# Shaping a nanobody against a DUF559 protein

The starting design is a 121-residue nanobody, modelled against a helical face and neighboring strand of a DUF559 domain-containing protein from Agreia sp. Leaf210.

Target: MSFFAAFQEQLGDLRNGARVLVKKRGQLRSMSLDILGTSHGQRFAIEYDGEYYHRGKTDHDLAKTAALLDAGYAVVRIREKPLPAVALSHPHLRQIDFGYPRTQKDSGIKAMLAPVVEEATEWLEKLN

Starting nanobody: QVQLQESGGGLVQPGGSLRLSCAASGRISSRSAMSWFRQAPGKEREFVATATRRRGRTFYADSVQGRFTVSRDNAKNTVYLQMNSLKPEDTAVYYCAIYQVSPSGGSQTYWGQGTQVTVSS

A model of the two together, with the target as the first chain:
Amino acid sequence: MSFFAAFQEQLGDLRNGARVLVKKRGQLRSMSLDILGTSHGQRFAIEYDGEYYHRGKTDHDLAKTAALLDAGYAVVRIREKPLPAVALSHPHLRQIDFGYPRTQKDSGIKAMLAPVVEEATEWLEKLN
Amino acid sequence: QVQLQESGGGLVQPGGSLRLSCAASGRISSRSAMSWFRQAPGKEREFVATATRRRGRTFYADSVQGRFTVSRDNAKNTVYLQMNSLKPEDTAVYYCAIYQVSPSGGSQTYWGQGTQVTVSS
């Protein structure tokens, strides 16, 4: 998919749709990640939050994010406008909103993705 | 807070060339892309080309790959579109846009007013 390919091009060695086990409220839970990778020994997840599927689910998104952070993952959430940011602040959490004009879907989305991918990549590279 | 001004449009024969410019003023993020879009009468606005500021990456629509070249002069906050081998189907209003991500993670899109390109014999 175009989100994964854009990040793979810059970060390399990424897994799409990987499942991980993390502790959530004392219980192991299997979670699917859009993008899983490692940078200098730091595991990270990148999640693209489409507005349609995440509308009204900000508390669920927060719980998933908190569990990943507690498990030692760095987390990047890319939130399609007008989704609110999850209400969480953490040095290993980066949230970027993503808005684009209603134009040709594939090519217009790719044009607007480039600064988001660069921001996320730079942030991940500067961790640690 | 960002203003964009396009220039360089005009009438050109098929096979000819034009160079468009777009100057940006205001607060420009290092995490930005300046893009060209175009809109022909009765059609939706479509992506043409993008140049990013920080890493200097370029992206092109398939319909213009190999004929158009996008470039930036970061000192002048200006993006250029060199259009070669122009075809009648390139006729459109060409819009400059800047998409940028703030340090807080919010994003912003700004548009220019457009410049007309007409390719006709």
């Amino acid at each position: 998919m175009s989100f994964f390919a854009a990040f793979q091009e810059q970060l390399g060695d990424l897994r799409n749709g990987a499942r991980v086990l993390v502790k959530k409220r004392g219980q192991l839970r299997s979670m699917s990640l859009d993008i899983l990778g490692t940078s200098h020994g730091q595991r990270f997840a990148i999640e693209y939050d489409g507005e349609y599927y995440h509308r009204g689910k900000t508390d669920h998104d927060l719980a998933k994010t908190a569990a990943l952070l507690d498990a030692g993952y760095a987390v990047v959430r890319i939130r399609e406008k007008p989704l609110p940011a999850v209400a969480l602040s953490h040095p290993h959490l980066r949230q970027i909103d993503f808005g684009y004009p209603r134009t040709q879907k594939d090519s217009g989305i790719k044009a607007m993705l480039a600064p988001v991918v660069e921001e996320a990549t730079e942030w991940l590279e500067k961790l640690n | 807070q960002v203003q964009l001004q396009e220039s360089g449009g005009g009438l050109v024969q098929p096979g000819g060339s034009l160079r468009l410019s777009c100057a940006a003023s205001g607060r420009i993020s290092s995490r930005s892309a300046m893009s060209w879009f175009r809109q022909a009468p009765g059609k939706e606005r479509e992506f043409v080309a993008t140049a990013t500021r920080r890493r200097g990456r370029t992206f092109y629509a398939d319909s213009v790959q190999g004929r158009f070249t996008v470039s930036r002069d970061n000192a002048k906050n200006t993006v250029y579109l060199q259009m070669n081998s122009l075809k009648p189907e390139d006729t459109a209003v060409y819009y400059c846009a800047i998409y940028q991500v703030s340090p807080s993670g919010g994003s912003q899109t700004y548009w220019g007013q457009g410049t007309q390109v007409t390719v006709s014999s």

Structures and changes in binding all come from computation, with nothing measured at the bench. Numbering runs sequentially along each chain, without an antibody scheme.

The nanobody's CDR1 and CDR2 loops face a helix bearing the target's Glu118, Glu119 and Glu122. CDR3 hydrogen-bonds to the target's Lys81, Arg94 and Asp97, while framework and CDR3 side chains cover its Ala111, Met112, Pro115 and Val116. Each round edits the nanobody's current lead and is judged against it.

## Round 1: R31K, R54K and G106K

What does a lysine in each CDR do? Together, these edits are expected to enhance affinity, and they give a new lead. Lys31 keeps arginine's salt bridges to the target's Glu119 and Glu122 and adds packing against Pro115 and Glu118. Lys54 still pairs with Glu122, and Lys106, like glycine, only grazes Asp97. This round alone cannot apportion the credit.

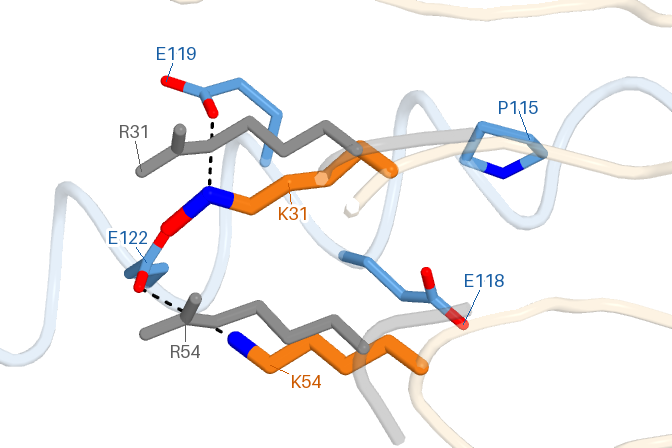
R31K and R54K beside the target's Pro115, Glu118, Glu119 and Glu122, with old side chains gray, new ones orange and target residues blue. In every panel, a dashed line is a polar contact in that particular model; the text goes by what most predictions agree on, which may be fewer bonds.

## Round 2: G105D

How does aspartate fare in CDR3? G105D is expected to reduce affinity sharply. Asp105 forms a salt bridge with the target's Arg94, but glycine's backbone hydrogen bond to Asp97 disappears, as does the bond from the nanobody's Pro103 to Arg94. Lying along this strand may require glycine's small size and flexibility.

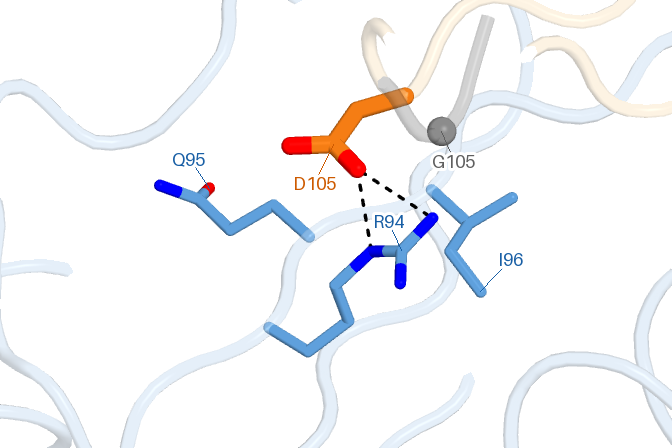
G105D beside the target's Arg94, Gln95 and Ile96.

## Round 3: K54R

Does it matter which positive residue sits here in CDR2? Predicted affinity hardly moves, so lysine stays. Both side chains form a salt bridge with the target's Glu122.

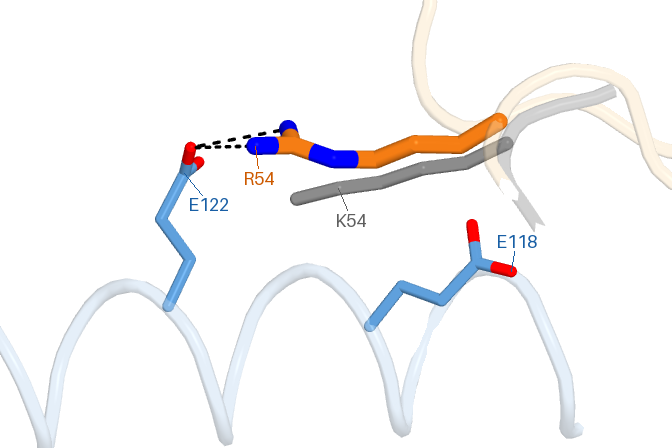
K54R with the target's Glu118 and Glu122.

## Round 4: S35D, Y99S and S107G

What follows from an acid in CDR1 and two smaller residues in CDR3? A large reduction in affinity is expected, and no reliable pose emerges. In the lead, Ser35 brushes the target's Met112, Tyr99 packs against Phe98, Met112 and Pro115, and Ser107 hydrogen-bonds to Lys81 and Asp97. Lost packing, lost hydrogen bonds or charge beside a nonpolar patch could each contribute.

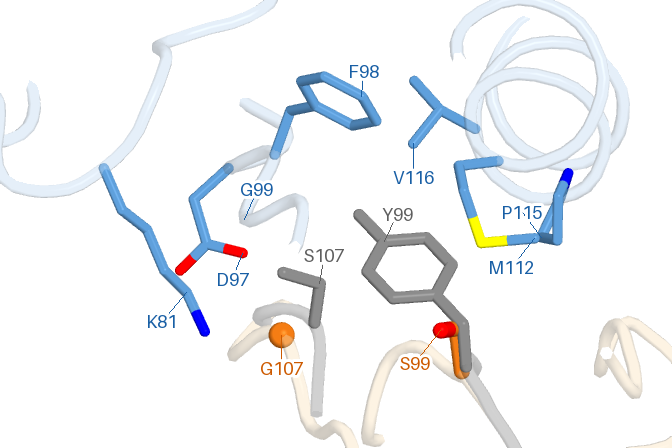
Y99S and S107G laid onto the earlier pose, near the target's Lys81, Asp97, Phe98 and Met112.

## Round 5: K106G

What if this CDR3 position returns to glycine? The edit is expected to reduce affinity, so Lys106 stays and probably contributed in round 1. Neither residue does more than graze the target's Asp97, leaving the contacts uninformative. A positive charge near that acid may help even without a close pairing.

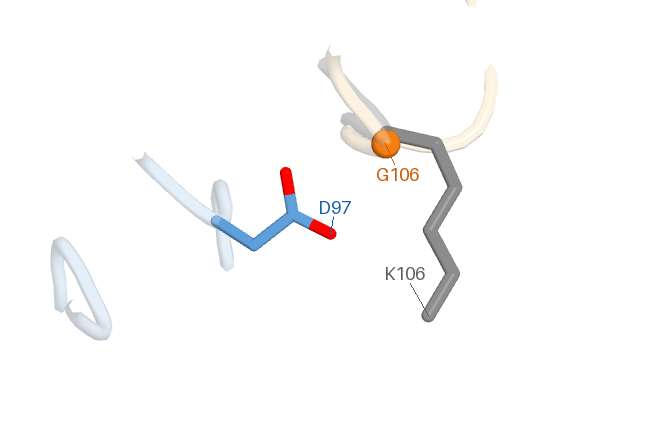
K106G next to the target's Asp97.

## Round 6: S32R

How does CDR1 respond to another positive charge? Predicted affinity falls. Arg32, like serine, scarcely reaches the target's Pro115. Meanwhile, the nanobody's Lys54 loses its salt bridge to Glu122 and its Phe59 leaves Ala114, suggesting that the bulkier residue unsettles nearby contacts.

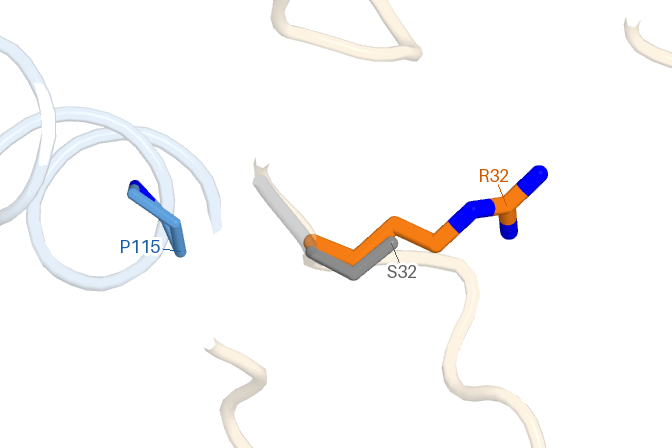
S32R near the target's Pro115.

## Round 7: K106R

Does arginine differ from lysine in CDR3? Affinity is expected to stay about level, and the lead stands. Arg106 turns a glancing contact with the target's Asp97 into a salt bridge. That fits the idea that positive charge matters more here than the exact pairing.

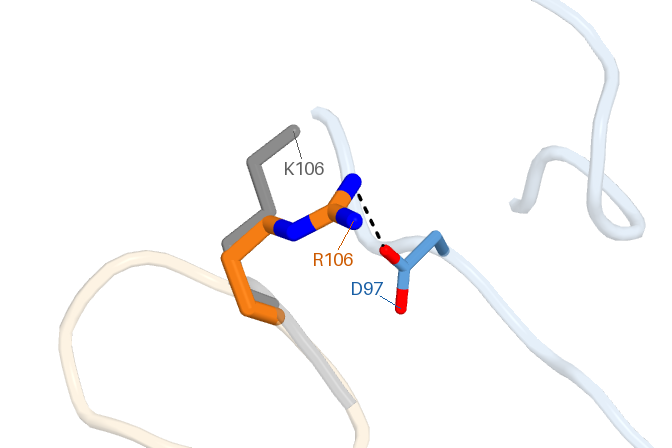
K106R beside the target's Asp97.

## Round 8: T50E, K106H and S107Y

What about an acid in CDR2 and two rings in CDR3? This combination is expected to reduce affinity greatly, and its placement is uncertain. Glu50 puts charge where threonine packs against the target's Ala111, His106 gives up a dependable positive charge near Asp97, and Tyr107 adds bulk where serine bonds to Lys81 and Asp97. None can be blamed individually.

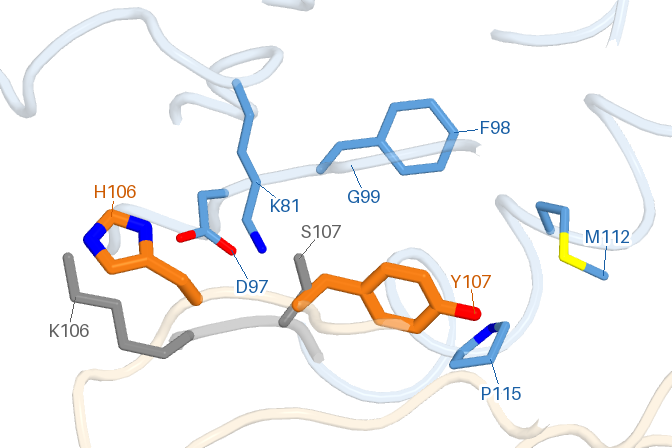
S107Y and K106H laid onto the earlier pose, near the target's Lys81, Asp97, Phe98 and Met112.

## Round 9: S107H

How does histidine fare at this CDR3 position? S107H is expected to enhance affinity and joins the lead. It keeps the backbone hydrogen bonds to the target's Lys81 and Asp97 while giving up serine's side-chain bonds. The ring packs against Phe98, Met112 and Val116 and hydrogen-bonds to the Met112 backbone, apparently suiting a nonpolar site with a polar partner. Next door, the nanobody's Lys106 now forms a salt bridge with Asp97.

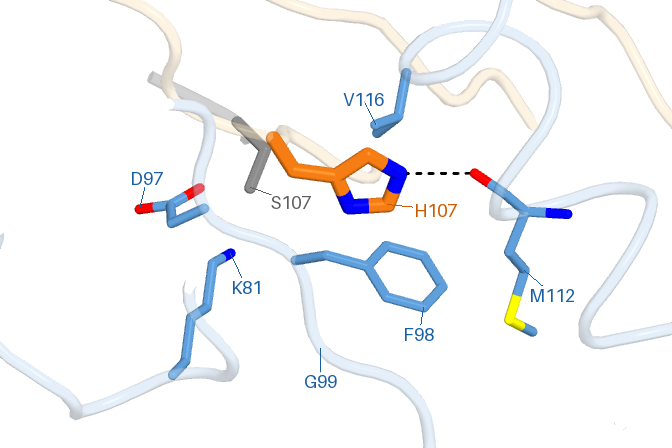
S107H among the target's Lys81, Asp97, Phe98, Gly99, Met112 and Val116.

## Round 10: K31S

What happens when CDR1 gives up its lysine? Little change in affinity is expected, and Lys31 remains. Salt bridges to the target's Glu119 and Glu122 give way to a serine hydrogen bond with Glu119. The nanobody's Lys54 and Arg55 gain contacts on the same helix, which may compensate.

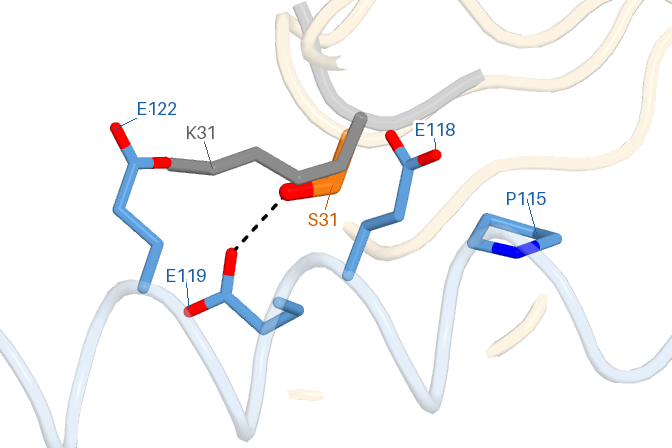
K31S facing the target's Pro115, Glu118, Glu119 and Glu122.

## Round 11: S32I, T50S and R57S

How do an isoleucine in CDR1 and two serines in CDR2 combine? Expected affinity drops steeply, with no dependable pose. In the lead, Ser32 skims the target's Pro115 and Glu118, Thr50 packs against Ala111, and Arg57 pairs with Glu9. The edits add bulk, remove a methyl group and remove a charge, respectively, but their effects cannot be separated.

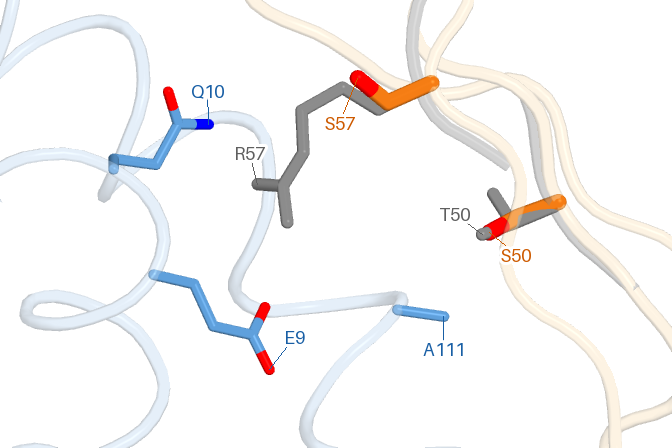
R57S and T50S laid onto the earlier pose, with the target's Glu9, Gln10 and Ala111.

## Round 12: K54N

What does a neutral amide do at this CDR2 site? The prediction is essentially unchanged, so lysine is retained. Asn54 loses the salt bridge to the target's Glu122 and only brushes Glu118. The neighboring Arg55 picks up the target's Glu125, perhaps offsetting the loss.

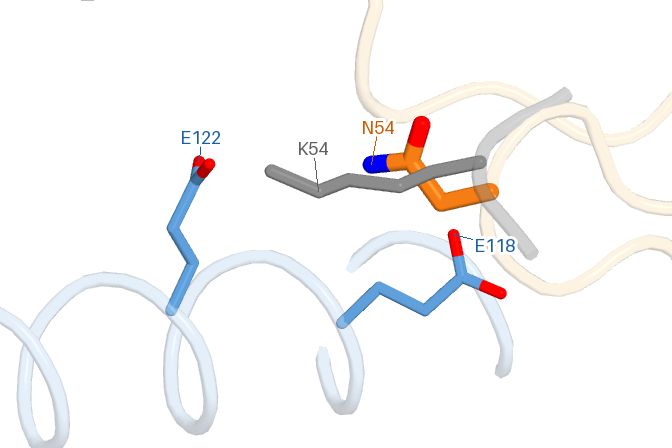
K54N near the target's Glu118 and Glu122.

## Round 13: G105D

How does this CDR3 edit behave with His107 present? Again, it is expected to reduce affinity severely. The backbone bond to the target's Asp97 is replaced by one to Lys81, the pose shifts, and the nanobody's Lys31 loses its packing on the acidic helix. Both attempts suggest that glycine's backbone pairing helps position the binder.

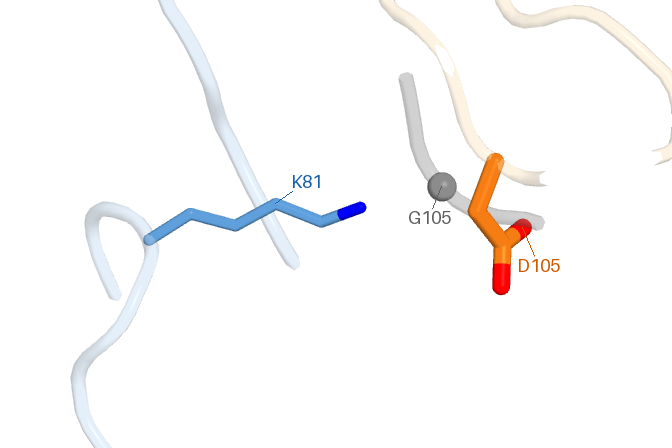
G105D with the target's Lys81, the old binder laid onto the new pose.

## Round 14: K54R, K106G and H107S

What if one CDR2 and two CDR3 positions revert to their starting residues? Affinity is predicted to fall a long way. Salt bridges from position 54 to the target's Glu122 and from position 106 to Asp97 vanish, and Ser107 lacks histidine's packing against Phe98, Met112 and Val116. The earlier single edits point to the CDR3 changes as the likelier causes.

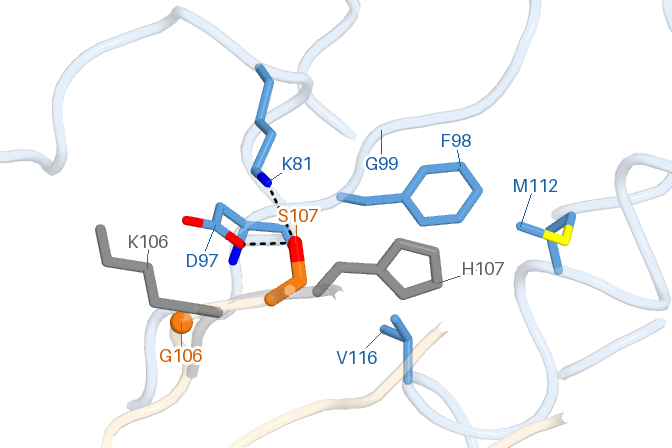
H107S and K106G near the target's Lys81, Asp97, Phe98, Met112 and Val116.

## Round 15: H107W

How does a larger ring compare in CDR3? H107W is expected to reduce affinity substantially. Tryptophan packs against the target's Phe98, Gly99 and Pro115 but loses histidine's hydrogen bonds to Lys81, Asp97 and Met112, and the pose shifts. The site seems too tight for it.

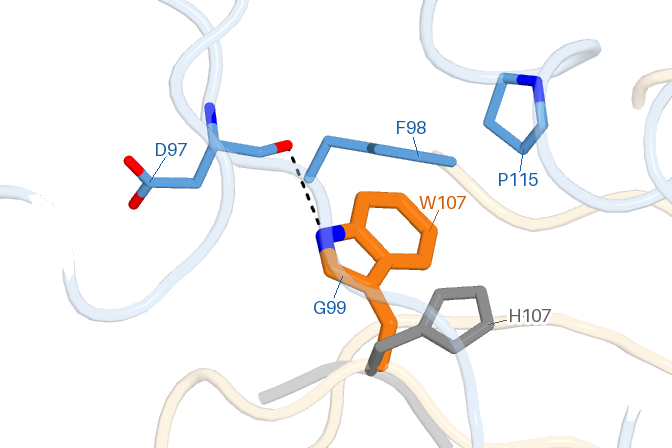
H107W with the target's Asp97, Phe98, Gly99 and Pro115, the old binder laid onto the new pose.

## Round 16: Y99F

What comes of removing a hydroxyl from CDR3? An enhancement in affinity is expected, and Phe99 enters the lead. Tyrosine in the preceding lead packs only against the target's Met112, whereas phenylalanine also reaches Ala111 and Pro115. A wholly nonpolar ring probably settles better on this patch.

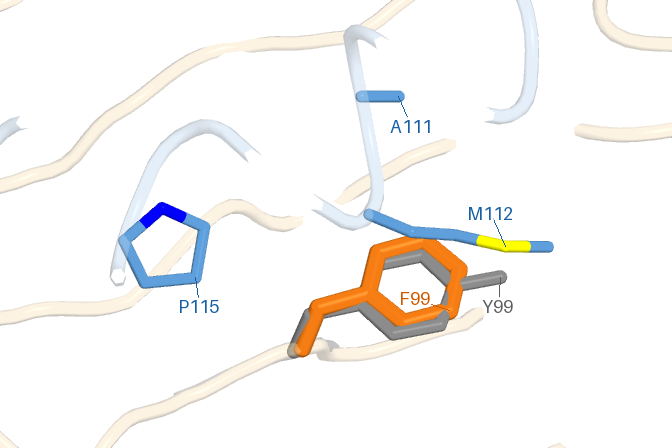
Y99F against the target's Ala111, Met112 and Pro115.

## Round 17: R57I

What if a CDR2 arginine becomes nonpolar? Expected affinity is about the same, and Arg57 stays. Isoleucine loses the salt bridge to the target's Glu9 and only skims Gln10, so that pairing appears dispensable.

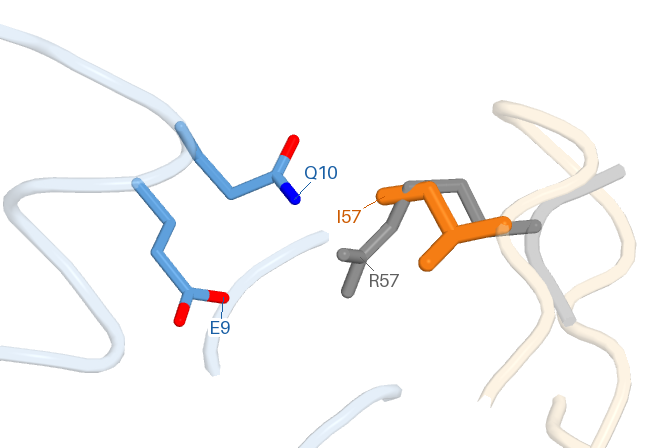
R57I beside the target's Glu9 and Gln10.

## The resulting design

The best design overall comes from round 16 and carries R31K, R54K, Y99F, G106K and S107H. Its interface is modelled with confidence, and its predicted affinity is far above that of the start.

Final nanobody: QVQLQESGGGLVQPGGSLRLSCAASGRISSKSAMSWFRQAPGKEREFVATATRKRGRTFYADSVQGRFTVSRDNAKNTVYLQMNSLKPEDTAVYYCAIFQVSPSGKHQTYWGQGTQVTVSS

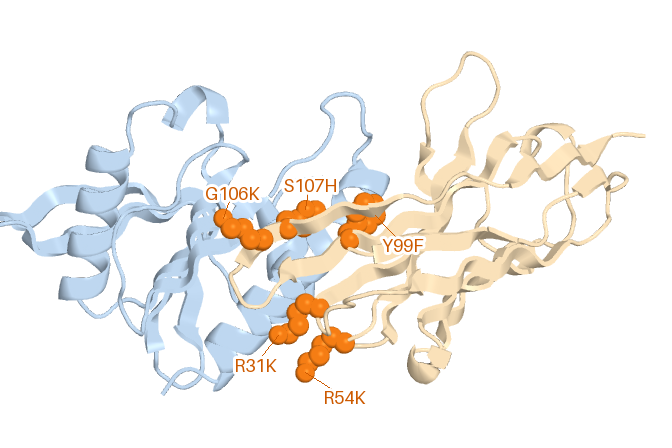
The final complex, with the target pale blue, the binder pale orange and side chains that differ from the start as orange spheres.

## What this target wants

The predictions favor a closely fitted CDR3. Nanobody position 105 prefers glycine, whose backbone pairs with the target's Asp97, and position 106 prefers lysine or arginine near that same acid. Position 107 favors histidine, which packs against the target's Phe98, Met112 and Val116 while keeping hydrogen bonds. Position 99 favors phenylalanine over the target's Ala111, Met112 and Pro115.

Nanobody positions 31, 54 and 57 face target glutamates, yet each can individually lose its positive charge with little predicted cost. A salt bridge alone is therefore a poor guide to improvement.

The predictions argue against aspartate at nanobody position 105, glycine at 106, tryptophan at 107 and arginine at 32, and more broadly against edits that disturb CDR3's backbone hydrogen bonds along the target's strand.